# Side-chain swaps in a minibinder against a WLM domain-containing protein

## The starting design

The starting design is a 63-residue minibinder with three helices and an extended N-terminal loop, set against a WLM domain-containing protein from Alphaproteobacteria.

Target sequence: MNANFQINVGDWKTKPAALTRLKPVSGSDYQKLRQCRWKLIKLARERPACNAYFLSLPNHRSLTSLLGDSSIWVSLVEPCPFNYGESWEAHNAIGVTALALVSGQQQLLATLVHEFAHINGVDSSGHSAELAALACGFGNWKELLTGEDDPDTPYDPSING

Starting design: QHHYFKEPTKKSAKLTAKLVREEFGNPEDAYKDYLETHPDLKDPRDKRILKKIYEAVKKEMEK

A model of the two together, with the target as the first chain:
């Protein structure tokens, strides 16, 4: 099994022209993303609740399926100092920001899970991305202020759990 | 089309301030550039959080 989502190192030959802010990753950033890809693949295999939650999302794909989809590309998105990640569902594209890349491995893992939830159709739920992160082992439930209706939920991926 | 913001913390504001200083020199230019490069940012919740982040970064850079 060698089909996985792709990390753009300058080899995205079919990159949509409209995605002008998506750039190749290099050096230590590439290594950070490779390590995160391996850890997410292992995590999805080891946590059935993670895949089960992803299957409940609007596009009905497990995290394992998303991680194995080589039509999905992860790039650096810049300049973007104020957020952690961006996604373009119509293009199967994910961008991680410099902030995500310098905030520690747990934050980078949580960012990827969050963006994969958006590739899986999350756009109107107020809590679906937070619940995806929780189901996959990132953050903890007590970081949600109310747990059901706060779109600005206090989930903080910089806290290791 | 989706933007992943979080409420700012002391740690995240310091990291963001470093990036803003390196890329833009000041937080006002970074904020203006962000709005210009994200015309699709229309959700009032995202706008509110972005403003909180900007204010936290501005305060951090005044130190």
């Amino acid at each position: 099994m060698n089909a996985n989502f792709q990390i753009n190192v300058g080899d995205w030959k079919t990159k949509p022209a409209a995605l002008t802010r998506l750039k190749p990753v290099s050096g230590s950033d590439y290594q950070k993303l490779r390590q995160c890809r391996w850890k997410l693949i292992k995590l999805a295999r080891e946590r059935p609740a993670c895949n089960a939650y992803f299957l409940s999302l609007p596009n009905h794909r497990s995290l394992t399926s998303l991680l194995g989809d080589s039509s999905i590309w992860v790039s650096l998105v810049e300049p973007c100092p104020f957020n952690y990640g961006e996604s373009w569902e119509a293009h199967n594209a994910i961008g991680v920001t410099a902030l995500a890349l310098v905030s520690g491995q747990q934050q980078l893992l949580a960012t990827l899970v969050h963006e994969f939830a958006h590739i899986n159709g999350v756009d109107s739920s107020g809590h679906s991305a937070e619940l995806a992160a929780l189901a996959c082992g990132f953050g903890n439930w007590k970081e949600l202020l109310t747990g059901e209706d706060d779109p600005d939920t206090p989930y903080d991926p910089s806290i290791n759990g | 089309q989706h933007h992943y913001f979080k409420e700012p913390t002391k740690k995240s504001a310091k990291l963001t301030a470093k990036l803003v200083r390196e890329e833009f020199g000041n937080p006002e230019d970074a904020y203006k550039d962000y709005l210009e490069t994200h015309p699709d940012l229309k959700d009032p919740r995202d706008k509110r959080i972005l403003k909180k982040i900007y204010e936290a970064v501005k305060k951090e850079m005044e130190k």

Every structure and binding outcome here comes from prediction, not measurement.

The binder's loop forms backbone hydrogen bonds from His2 to target Ser87 and from Tyr4 to target Tyr84 and Gly85. Binder Phe5, Thr16, Val20, Ala30, Tyr34, Leu50 and Ile53 surround target Phe82, while binder Leu15 and Leu19 rest on a target helix. All swaps are in the binder, and each variant is built on and compared with the best design so far.

## Gln1 to Arg and His3 to Pro

When these swaps are applied, contact with the target should strengthen. Gln1 only grazes the target, whereas Arg1 lies against target Trp88 and forms a salt bridge with target Glu86, despite the like charge of nearby target Arg21. Pro3 also meets that glutamate and may stiffen the loop. Either swap could account for the gain, and both are carried forward.

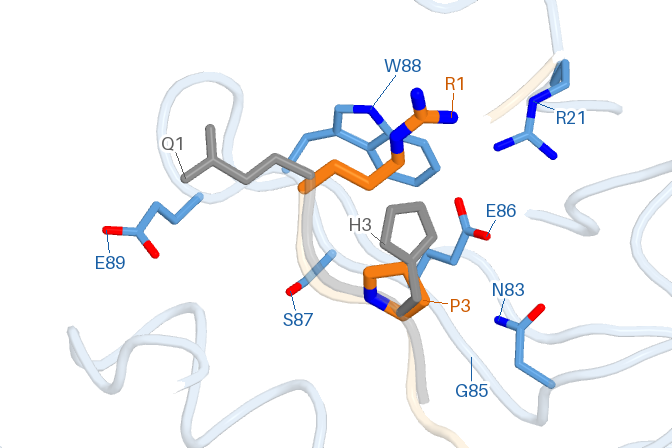
Gln1 to Arg and His3 to Pro, with old side chains gray, new ones orange, and target residues, including Arg21, Glu86 and Trp88, blue. Dashes in these pictures mark polar contacts in a single prediction; only those that persist from model to model count as bonds in the text.

## Leu19 to Phe and Lys52 to Arg

This variant shows essentially no change in predicted affinity. Phe19 keeps leucine's contacts with target Ala98 and Leu99 and adds target Val102, while neither residue at position 52 steadily engages the target. New polar contacts elsewhere bring no evident benefit, and the swaps are dropped.

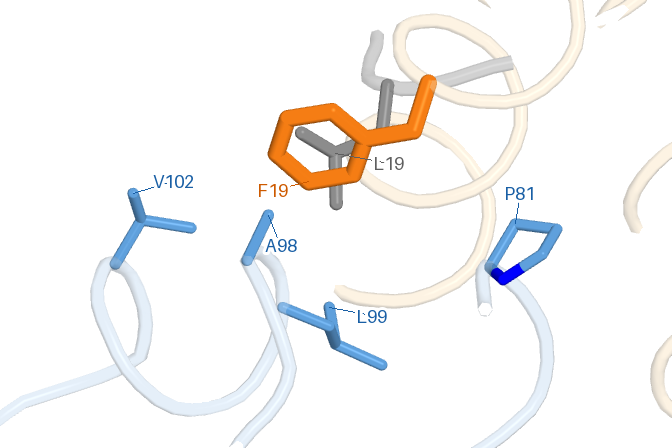
Leu19 to Phe beside target Ala98, Leu99 and Val102.

## Arg1 to Met and Glu23 to Met

With these swaps, the binder is predicted to hold the target more tightly. Met1 gives up the salt bridge but still lies against target Glu86 and Trp88, with no charge to repel target Arg21. Glu23 sits near the like-charged target Glu78, whereas Met23 rests on target Pro81. Relief of repulsion at either site may explain the gain, and both methionines are kept.

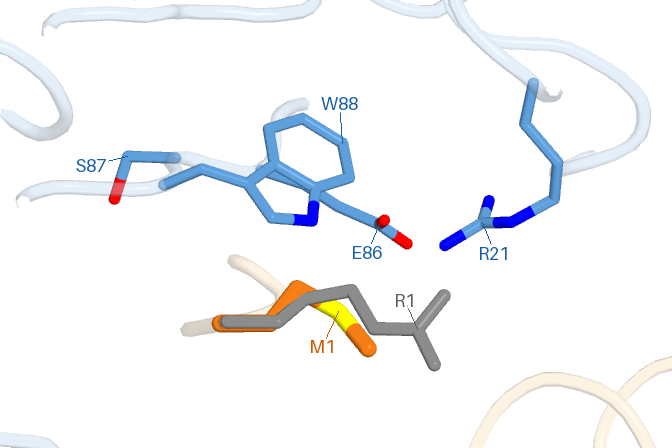
Arg1 to Met beside target Arg21, Glu86 and Trp88.

## Tyr31 to Lys and Tyr34 to Phe

With this pair in place, binding should stay about the same. Position 31 only brushes target Phe82 either way. Phe34 loses the hydrogen bond to target Asn83 but still lies against it and target Phe82, suggesting that the ring matters more than the hydroxyl. Neither swap is kept.

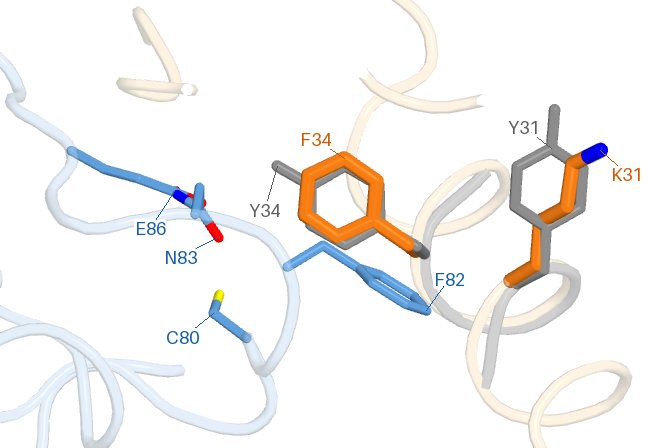
Tyr34 to Phe and Tyr31 to Lys near target Phe82 and Asn83.

## Val20 to Phe and Leu50 to Ile

Modelled against the target, this variant suffers a large loss in affinity and is set aside. Both new residues retain their predecessors' partners, but binder Thr16 leaves target Pro81 and Phe82, and binder Met23 leaves the same proline. The bulky Phe20 may wedge the first helix away, although Ile50 could contribute.

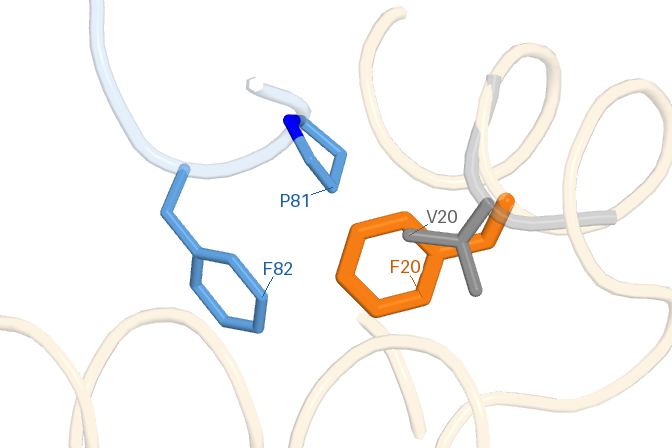
Val20 to Phe beside target Pro81 and Phe82.

## Pro3 to Asp and Tyr31 to Thr

This binder is expected to grip the target more loosely. Pro3 rests on target Asn83; Asp3 hydrogen-bonds to it but brings negative charge near target Glu86, and binder Tyr34 loses its hold on the asparagine. Thr31 remains peripheral, so repulsion and disturbed packing are plausible causes. Both swaps are discarded.

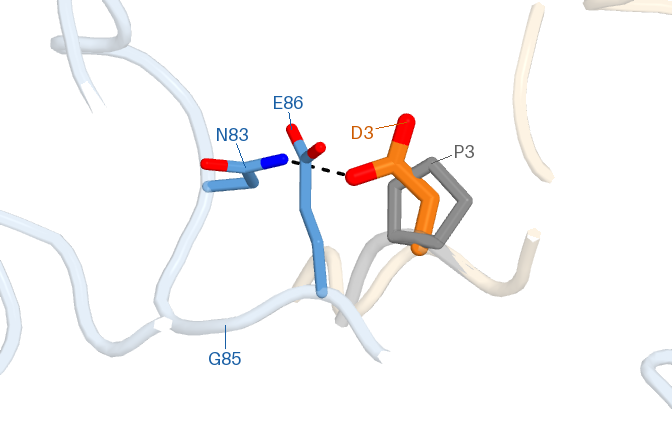
Pro3 to Asp beside target Asn83, Gly85 and Glu86.

## Ala30 to Leu and Ile53 to Thr

When these swaps are made, binding should weaken sharply, and neither is retained. Both positions still touch target Phe82 and Leu30 adds target Pro81, but binder Val20 loses both partners and binder Thr16 loses the phenylalanine. Leucine may crowd the pocket, while threonine makes its lining more polar.

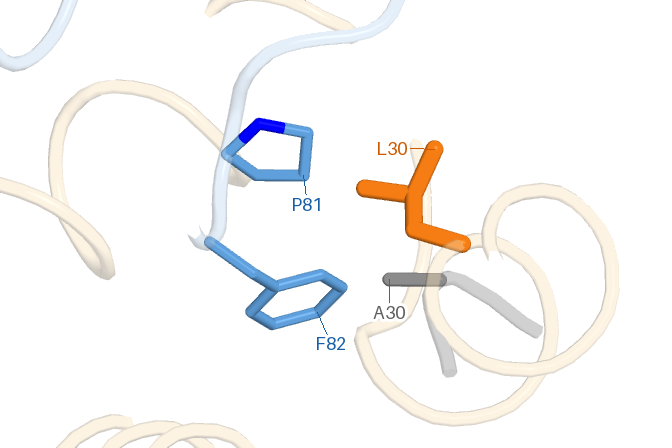
Ala30 to Leu beside target Pro81 and Phe82.

## Phe24 to Met and Ala30 to Gly

The computed result for this variant is a loss in affinity. Phe24 spans target Pro79 and Pro81, whereas Met24 reaches only the latter, which binder Met23 now leaves. Gly30 lacks the methyl group that meets target Phe82. Thinner nonpolar packing probably explains the loss, and the pair is dropped.

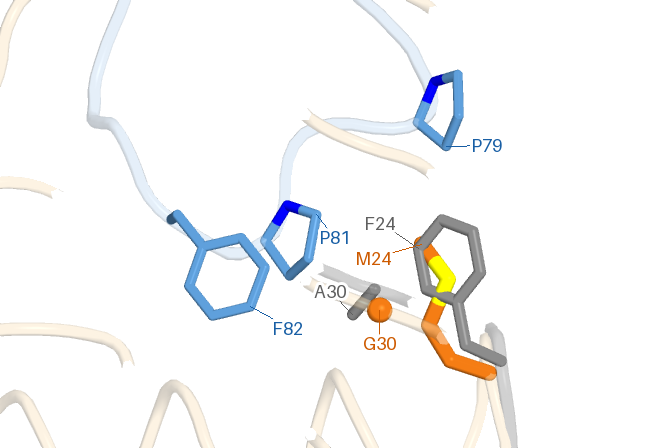
Phe24 to Met and Ala30 to Gly near target Pro79, Pro81 and Phe82.

## His2 to Lys and Tyr4 to Phe

This variant is predicted to bind much like the best design so far, which stays in place. Lys2 trades target His118 and Asp123 for target Ser124. Phe4 preserves the backbone hydrogen bonds and the fit against target Tyr84, Gly85, Thr111 and His114, so the hydroxyl appears dispensable.

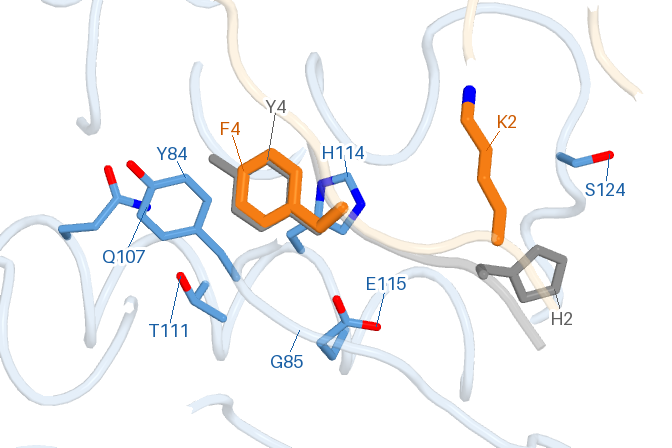
Tyr4 to Phe and His2 to Lys near target Tyr84, Thr111, His114 and Ser124.

## Tyr4 to Trp and His38 to Leu

With these swaps, contact with the target should weaken greatly. Trp4 keeps the backbone hydrogen bonds, but its packing shifts from target Tyr84 and Gly85 toward target Ala110. His38 hydrogen-bonds to target Glu86, whereas Leu38 finds no steady partner. The larger ring or the missing bond could be responsible, and neither swap is kept.

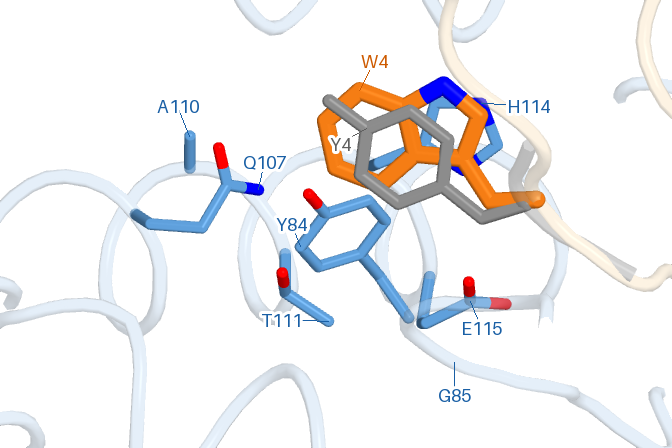
Tyr4 to Trp among target Tyr84, Gly85, Ala110, Thr111 and His114.

## His2 to Thr and His38 to Glu

This variant shows a large predicted loss in affinity and is discarded. Thr2 keeps target His118, loses target Asp123 and gains a backbone hydrogen bond with target Ser87. Glu38 forms a salt bridge with target Arg21 but faces the like charge of target Glu86, and binder Tyr34 leaves target Asn83. These costs may outweigh the new bonds.

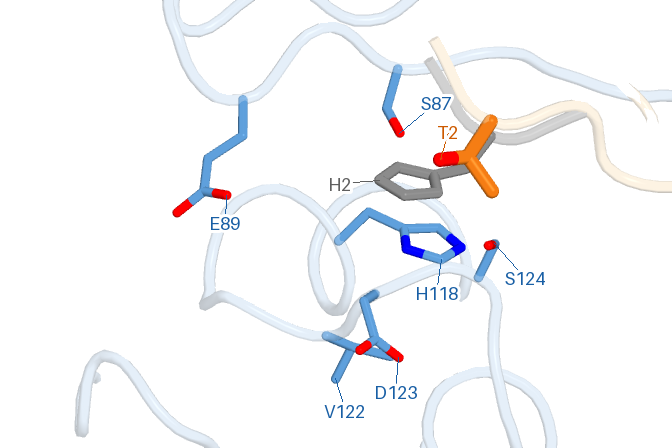
His2 to Thr beside target Ser87, His118, Asp123 and Ser124.

## Lys6 to Ser and Met23 to Tyr

This binder is expected to hold the target far more loosely. Ser6 still touches target Tyr84, but its hydrogen bond moves from target Gln107 to the backbone of target Leu144. Tyr23 leaves target Pro81 for target Pro79 and a hydrogen bond with target Glu78. Either exchange could be the costly one, and both are dropped.

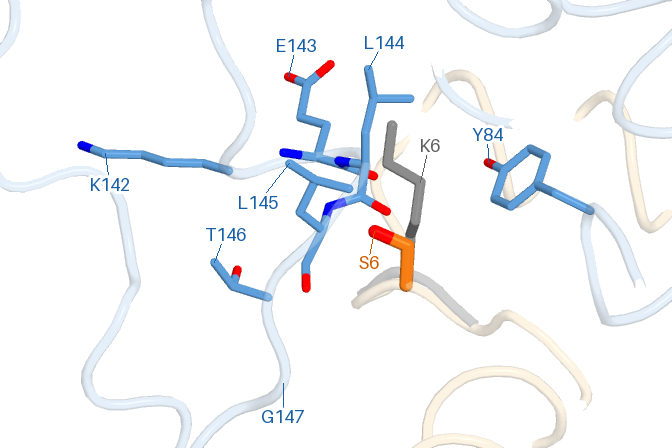
Lys6 to Ser near target Tyr84 and Leu144.

## Glu7 to Asn and Phe24 to Leu

When this pair is introduced, binding should weaken, so it is not carried forward. Position 7 moves from target Gly147 and Glu148 to target Asp149. Leu24 loses target Pro79 and Pro81, consistent with an aromatic ring covering these prolines better, though the two effects cannot be separated.

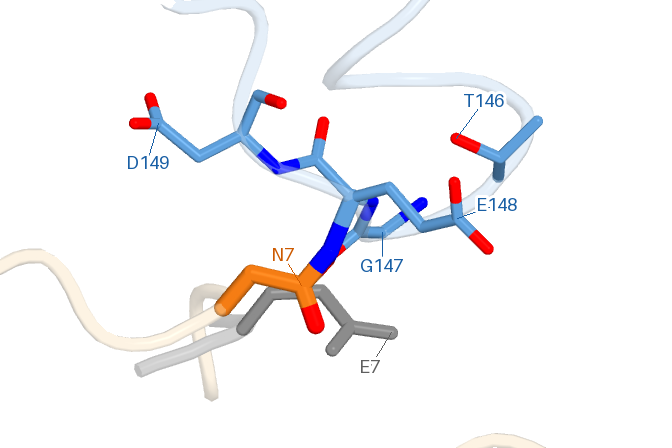
Glu7 to Asn beside target Gly147, Glu148 and Asp149.

## His2 to Lys and Leu50 to Val

Computed affinity is about unchanged for this variant, which is not adopted. Lys2 again shifts to target Ser124, here adding a hydrogen bond to the backbone of target Asn160. Val50 still reaches target Phe82, suggesting that a smaller nonpolar residue is tolerated.

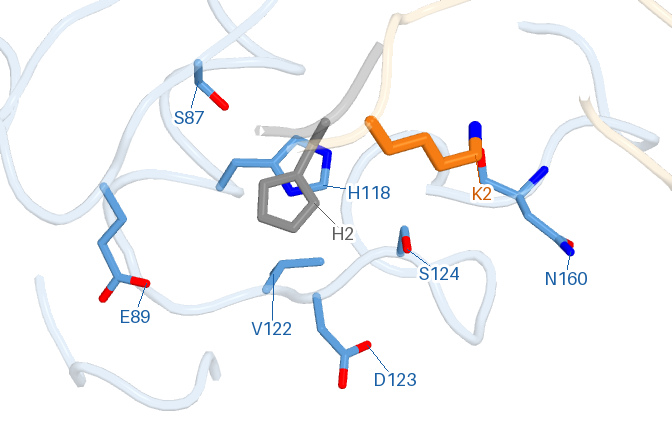
His2 to Lys near target His118, Asp123, Ser124 and Asn160.

## Tyr34 to Phe and Tyr54 to Arg

This binder is predicted to bind about as tightly as the best design so far. Phe34 again keeps its packing without the hydrogen bond to target Asn83. Tyr54 only skims target Phe82, so Arg54 seems to lose little by disengaging. Neither swap is retained.

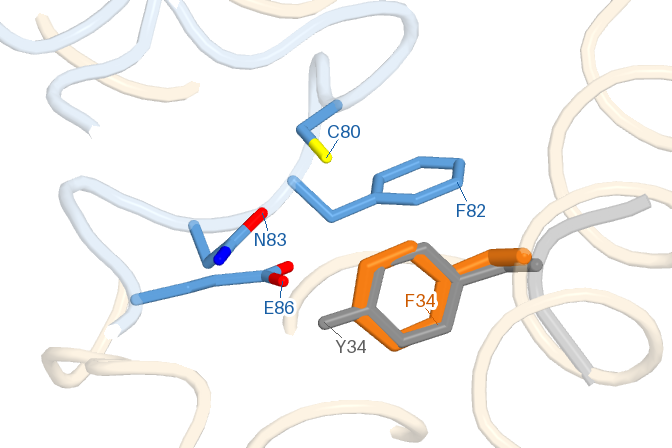
Tyr34 to Phe beside target Phe82 and Asn83.

## Glu7 to Gln and His38 to Phe

With these swaps applied, contact should weaken. Gln7 leaves target Gly147 and Glu148 for target Ile159. Phe38 lies against target Glu86 but cannot supply histidine's hydrogen bond. Either change may matter, and both are set aside.

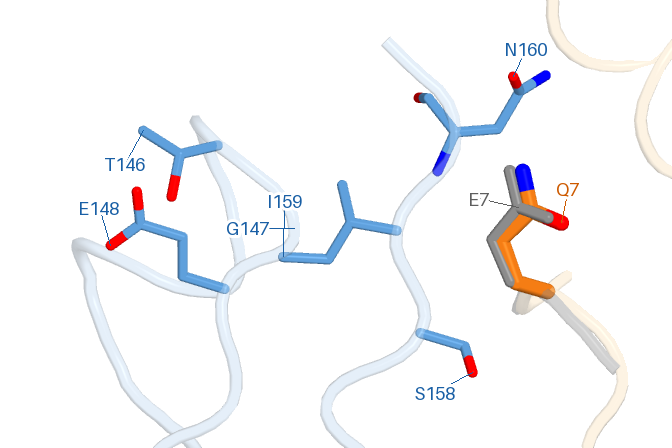
Glu7 to Gln near target Gly147, Glu148 and Ile159.

## Leu15 to Arg and Asp33 to Asn

This variant shows no clear change in modelled affinity and is not kept. Arg15 retains target Ser103 but loses target Val102, apparently at little cost. Position 33 only grazes target Pro79 with either side chain.

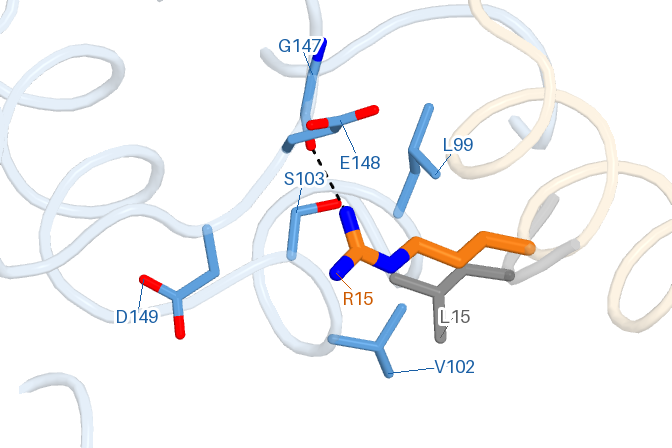
Leu15 to Arg beside target Val102 and Ser103.

## The final design

The best design overall is: MHPYFKEPTKKSAKLTAKLVREMFGNPEDAYKDYLETHPDLKDPRDKRILKKIYEAVKKEMEK

It carries Gln1 to Met (by way of Arg), His3 to Pro and Glu23 to Met. It is predicted to bind far better than the start, with a confidently modelled interface.

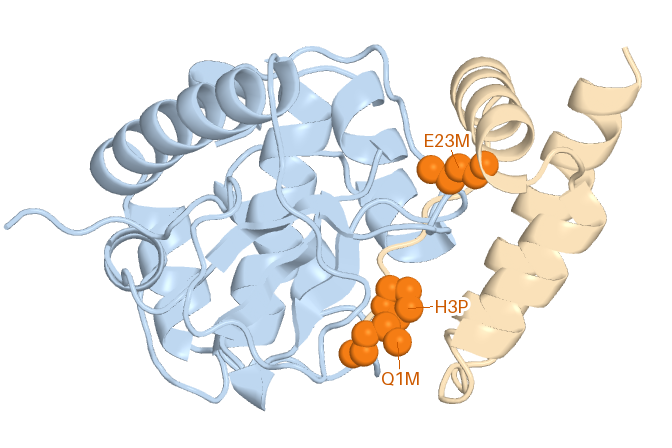
The final complex, with the target pale blue, the binder pale orange and side chains that differ from the start as orange spheres.

## What the target wants

Because the swaps come in pairs, preferences at single positions are inferences. The predictions favor a snug, largely nonpolar pocket around target Pro81 and Phe82, lined by binder Phe5, Thr16, Val20, Ala30, Leu50 and Ile53, with methionine at 23 and aromatic rings at 24 and 34. Variants that enlarge binder position 20 or 30 fare much worse.

Along the binder's N-terminal loop, they favor Met1, Pro3, tyrosine or phenylalanine at 4 with its backbone hydrogen bonds, Lys6 reaching target Gln107, and Glu7. Binder His38 appears suited to hydrogen bonding with target Glu86, since every variant replacing it loses predicted affinity.

The predictions argue against acidic side chains near target Glu78 or Glu86, tryptophan at binder position 4, and new contacts gained at the expense of packing around target Pro81 and Phe82.